# Side-chain swaps in a minibinder against a bacterial response regulator

The target was a bacterial two-component transcriptional regulator of the winged helix family, possibly a single domain of it. Its binding site comprised a largely helical surface and adjoining loop residues.

Target sequence: MAQKQSKILIVENDLPVAHTLELKLSKAGYLTKVVTDGEEALVTLEKEKYDLILLDLVLPKMDGFDFLAKLSSNKFAPRVLVLTNLSQDEDVKRAKDLGAEHYYIKANTPIVKVVDKIQELLG

Starting minibinder: GMTEEELKEIIKELEEKVKDEEEARKLLKEKKKENPEFTAEEFYRVLLYIGYFSLKEIKEILQ

All structures and binding effects described here came from computation, not measurement. Each design was made from, and compared with, the best one so far, called the working design. All swaps were in the binder.

## The binder loop and its flanking helices

The first swap, F53A, shortened a loop residue that only grazed target P110. Following it, the binder was predicted to bind less tightly. No reliable pose emerged, and F53 was kept. With so little target contact, the bulky side chain may have served mainly to support the binder's own loop.

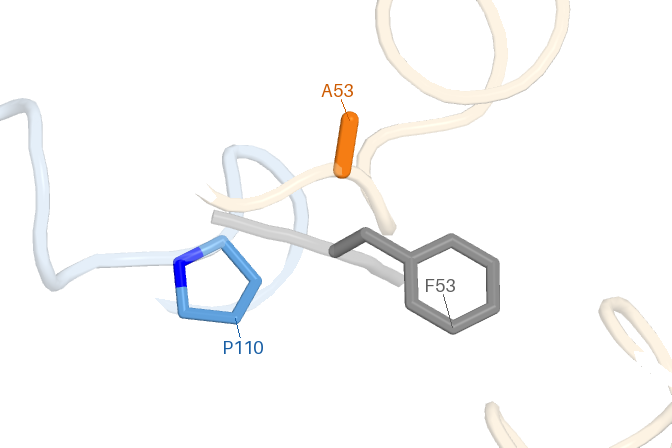
F53A overlaid on the earlier pose near target P110, with the old side chain gray, the new one orange and target residues blue. The close-ups each come from a single predicted structure, whose polar contacts are dashed; some don't hold up in repeat predictions, and the text doesn't count them.

E6Q+I50A changed E6 in helix 1, which had no persistent target contact, and I50 in helix 3, whose backbone hydrogen-bonded to target K24. The variant's modelled grip was tighter than before, and it became the working design. A50 kept the backbone bond, Q6 made no lasting contact, and binder E15 lost its salt bridge to target K24. These contacts did not explain the gain, and neither swap could be credited alone.

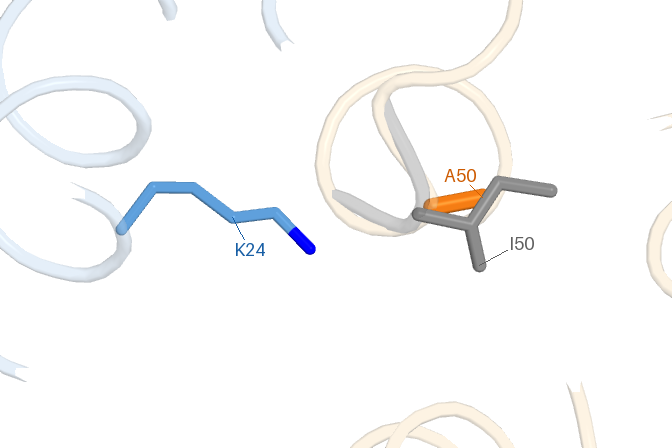
I50A beside target K24.

A50W+S54Y put aromatic rings at A50, bonded to target K24, and at loop residue S54, which hydrogen-bonded to the target's A107 backbone and lay against N108 and T109. Predicted binding strength was far lower than for the working design. The binder could not be placed reliably, perhaps because one or both rings crowded a close approach to the target.

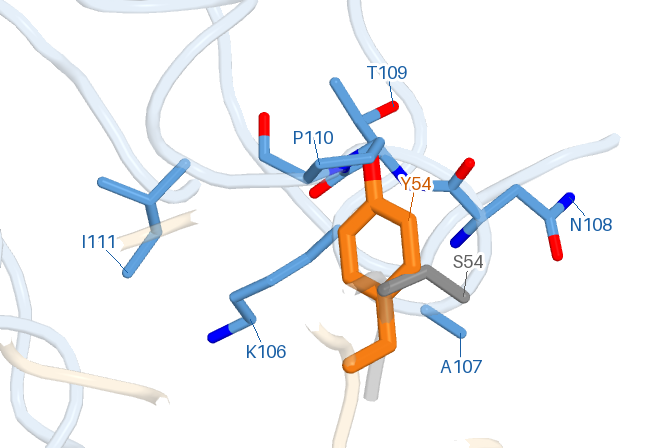
S54Y overlaid on the earlier pose, with target residues K106 to I111.

L48F+E57D altered L48 in helix 3, which rested on target P16, V17, T20 and I111, and E57 in helix 4, which brushed target P110. This binder was predicted to underperform the working design by a wide margin. Its pose was uncertain. Phenylalanine may have fitted the largely hydrophobic patch poorly, although E57D could also have contributed.

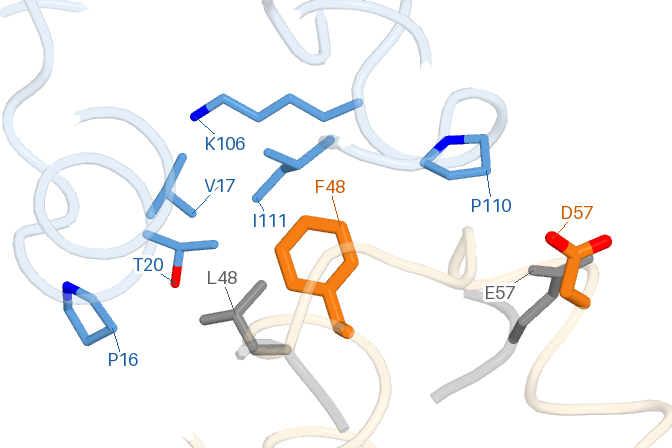
L48F+E57D with target P16, V17, T20, K106, P110 and I111.

S54R+L55R replaced the loop serine and its helix 4 neighbor L55, which contacted target V17, K106 and A107 and shared a backbone hydrogen bond with A107. Following these swaps, the binder was expected to bind far less tightly. No dependable pose was found. Long, positive side chains plausibly suited neither the hydrophobic contact nor the nearby target K106, but their effects were not separated.

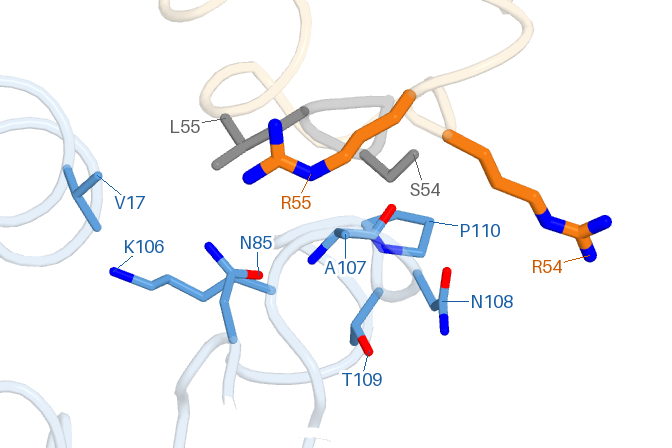
S54R+L55R with target V17, N85 and K106 to P110.

S54H changed only the serine that bonded to the target's A107 backbone. The variant's computed grip was looser than before. H54 kept that bond and touched target A107 through P110, but binder L55 lost its backbone bond to A107. The larger ring may have pushed the two backbones apart, and serine was retained.

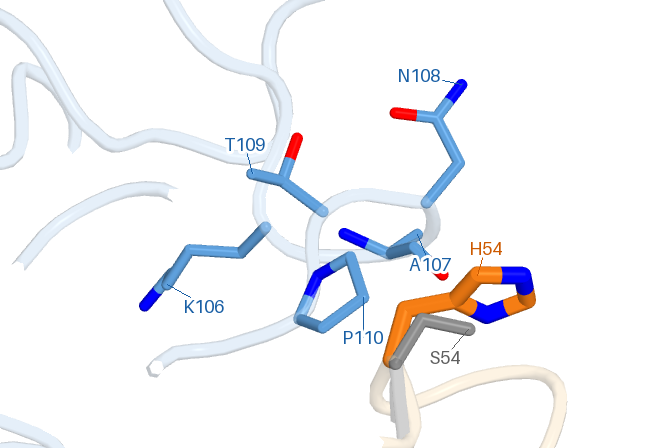
S54H against target K106 to P110.

## Helix 1 and the loop region

E15W replaced a helix 1 glutamate that lay against target K27 and formed a salt bridge with it. Modelled binding strength fell far below that of the working design. W15 leaned on target K24 and K27 without pairing charges, while binder L48 lost contact with target T20 and I111. The bulky ring probably shifted the binder on the hydrophobic patch, besides removing a favorable charge.

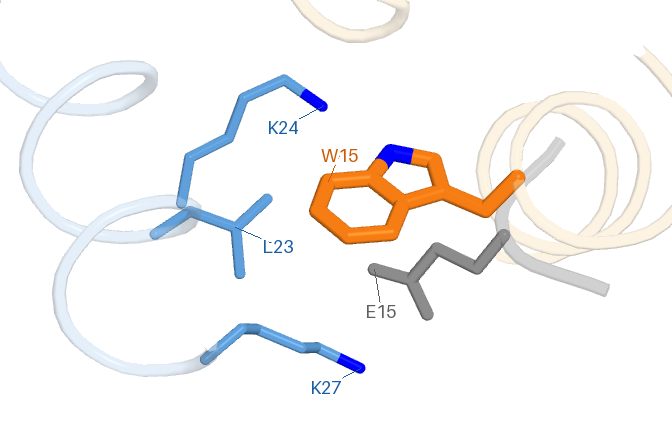
E15W with target L23, K24 and K27.

F53L placed leucine at the loop position that grazed target P110. The resulting binder roughly matched the working design in predicted binding and was not carried forward. L53 touched P110 just as lightly. Binder E15 traded its salt bridge for contacts with target H19, L23 and K27, and binder L48 lost target P16 and V17. These changes may have cancelled out, with leucine apparently large enough to support the loop.

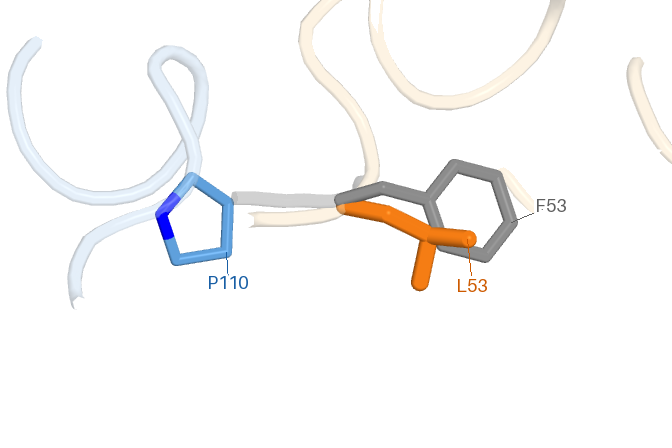
F53L near target P110.

K56P altered a helix 4 residue that hydrogen-bonded to target N108 and, backbone to backbone, to target A107. Following this swap, the binder was predicted to bind much less tightly. It had no well-defined pose. Proline lacks a backbone amide hydrogen, so it probably broke the bond to A107, and its side chain could not bond to N108.

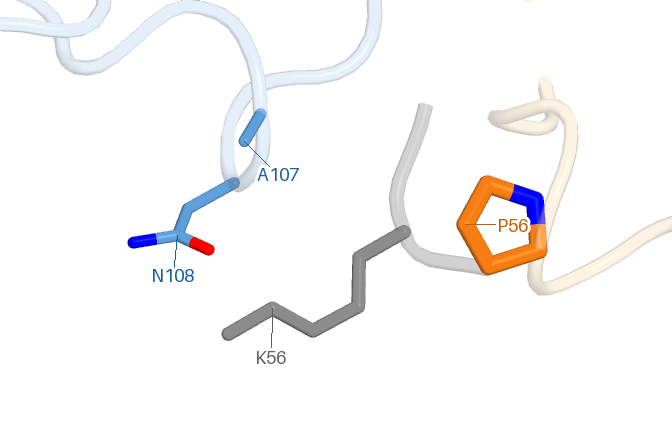
K56P overlaid on the earlier pose beside target A107 and N108.

Y52A removed a loop ring that rested on target V112. The variant's modelled grip was looser than before. A52 only skimmed target P110 and V112. Binder E15 regained its salt bridge to target K24, but binder L48 lost target T20 and binder L55 lost its backbone bond to target A107. The ring likely helped seat the loop by covering the valine, and Y52 stayed.

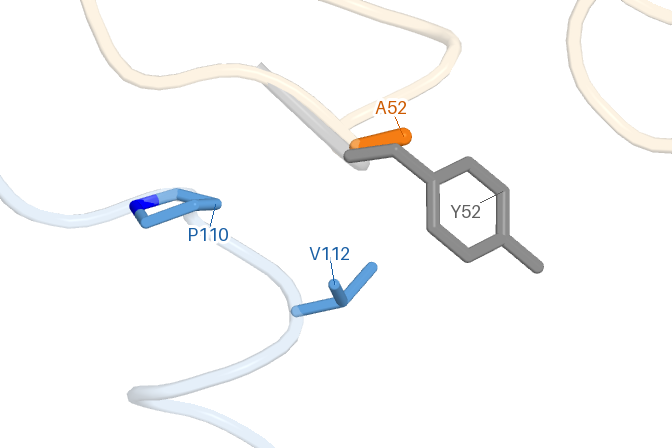
Y52A with target P110 and V112.

## Helix 3 and the adjoining loop

Y49P replaced a tyrosine near the end of helix 3 that touched target L23 and bonded through its backbone to target K24. Predicted binding strength was higher than for the working design, and the swap was carried forward. P49 made only faint contact with target T20 and K24. Binder R45 gained a salt bridge to target D14, while binder S54 and K56 gained contacts with target P110 and N108, respectively. Binder E15 lost its bridge to target K27, L48 its contact with target T20, and S54 its bond to target A107. Proline may have reshaped the helix end and reseated the binder.

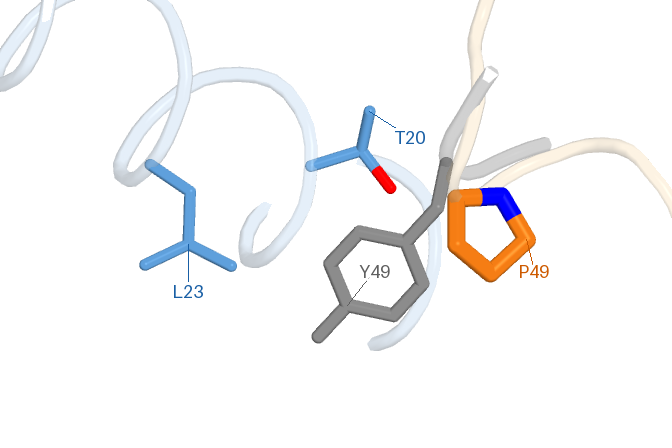
Y49P near target T20 and L23.

L48P put another proline next door, replacing the leucine that sat on target P16, V17 and I111. In the prediction, this binder fell far short of the working design. No credible pose remained. Proline probably removed a central hydrophobic contact and may also have distorted helix 3.

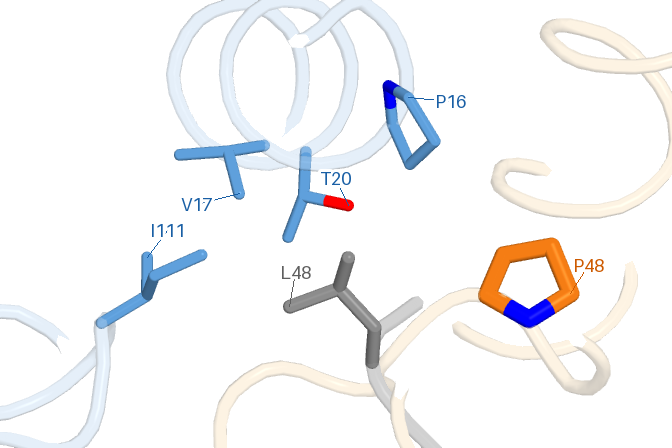
L48P with target P16, V17, T20 and I111.

Y44T+A50N changed two helix 3 residues: Y44, which brushed target V17, and A50, with its backbone bond to target K24. Following these swaps, the binder was expected to hold the target far less tightly. Its placement was unresolved. The loss of an aromatic ring might have weakened the fold, or asparagine might have fitted poorly beside K24, but neither swap was tested alone.

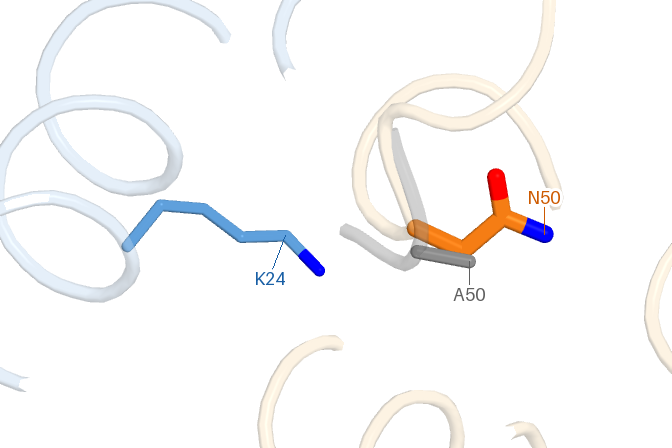
A50N beside target K24.

F53L was tried again, now alongside P49, with F53 still at the fringe of target P110. The variant's computed grip was tighter than before, and it became the working design. L53 remained marginal to the interface, and binder E57 lost its touch on P110. In helix 1, however, E4 gained contact and a hydrogen bond with target H19, and L7 reached target L15. The smaller hydrophobic side chain may have let helix 1 settle closer, an effect that apparently depended on Y49P.

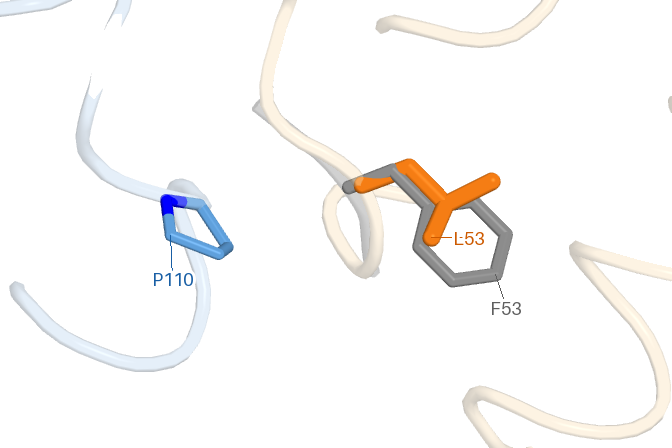
F53L beside target P110.

Y44F removed the hydroxyl from a tyrosine that now grazed target K106. Modelled binding strength was lower than for the working design. F44 made no lasting target contact. The hydroxyl may have helped at the polar edge of the site, though so faint a contact explained little.

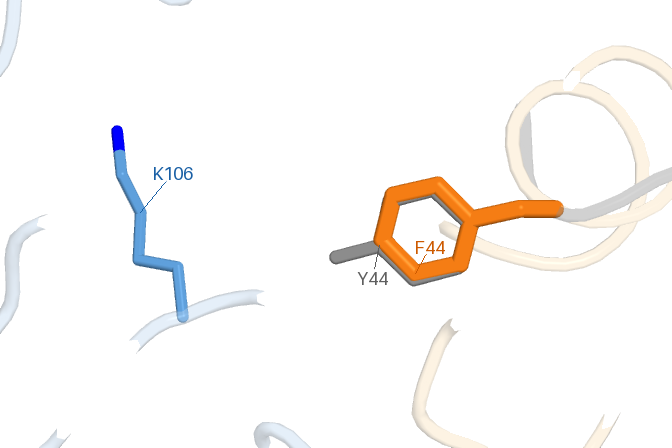
Y44F near target K106.

Y52W enlarged the loop ring lying on target V112. This binder was predicted to perform about as well as the working design, and Y52 was retained. W52 also covered V112, suggesting that either aromatic ring could supply the surface that alanine had lacked.

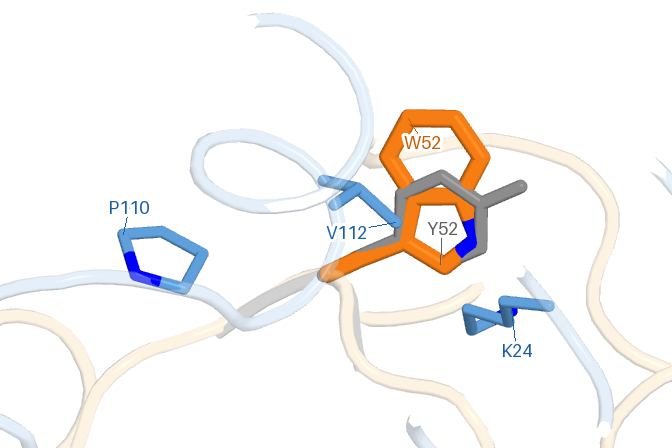
Y52W with target K24, P110 and V112.

## The salt bridges

E15P+R45Y replaced E15 in helix 1, which touched target L23 and again paired with target K27, and R45 in helix 3, which paired with target D14. Following these swaps, the binder was predicted to bind less tightly. P15 only brushed target L23 and K24, while Y45 hydrogen-bonded to target D14 and lay against it and P16. Binder L7 and I11 lost target L15 and T20, respectively. The missing charge pairs or a proline kink in helix 1 could have been responsible, and neither swap was kept.

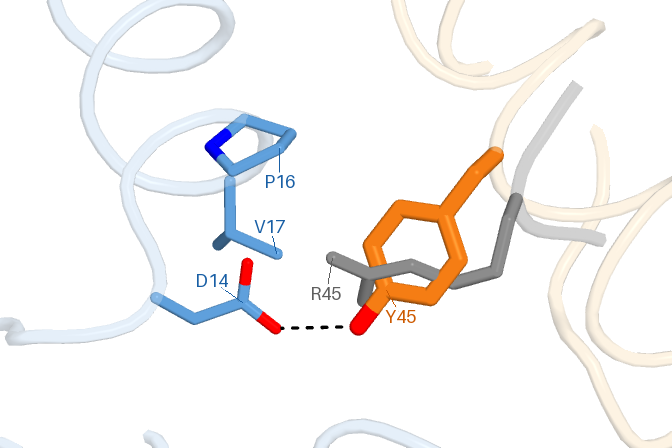
R45Y with target D14, P16 and V17.

## The whole interface

The best design carried E6Q+Y49P+I50A+F53L. It was predicted to bind far better than the starting minibinder, with a confidently modelled interface.

Final sequence: GMTEEQLKEIIKELEEKVKDEEEARKLLKEKKKENPEFTAEEFYRVLLPAGYLSLKEIKEILQ

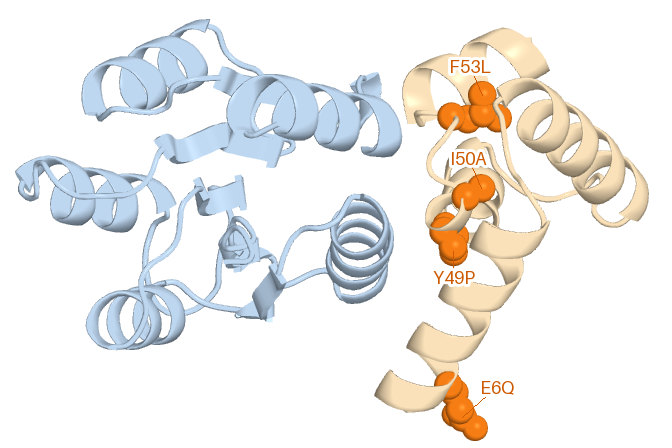
The final complex, with the target pale blue, the binder pale orange and side chains that differ from the start as orange spheres.

The predictions favored leucine at binder position 48, set on target P16, V17 and I111, and an aromatic ring at position 52 over target V112. Backbone hydrogen bonds surrounded these contacts, from binder A50 to target K24, from G51 to target I111 and V112, and from L55 and K56 to target A107. Complementary charges were also favored, with binder E15 facing target K27 and binder R45 facing target D14. In helix 1, E4, L7, K8 and I11 extended the interface across target L15, P16, H19 and T20.

Among the supporting binder positions, the predictions preferred serine at 54, tyrosine at 44, proline at 49 and, once that proline was present, leucine at 53. They disfavored proline at 48 or 56, tryptophan at 15, histidine at 54 and alanine at 52 or 53. Phenylalanine at 48, tryptophan or asparagine at 50, and arginine at 55 also appeared best avoided, although each was seen only together with another swap.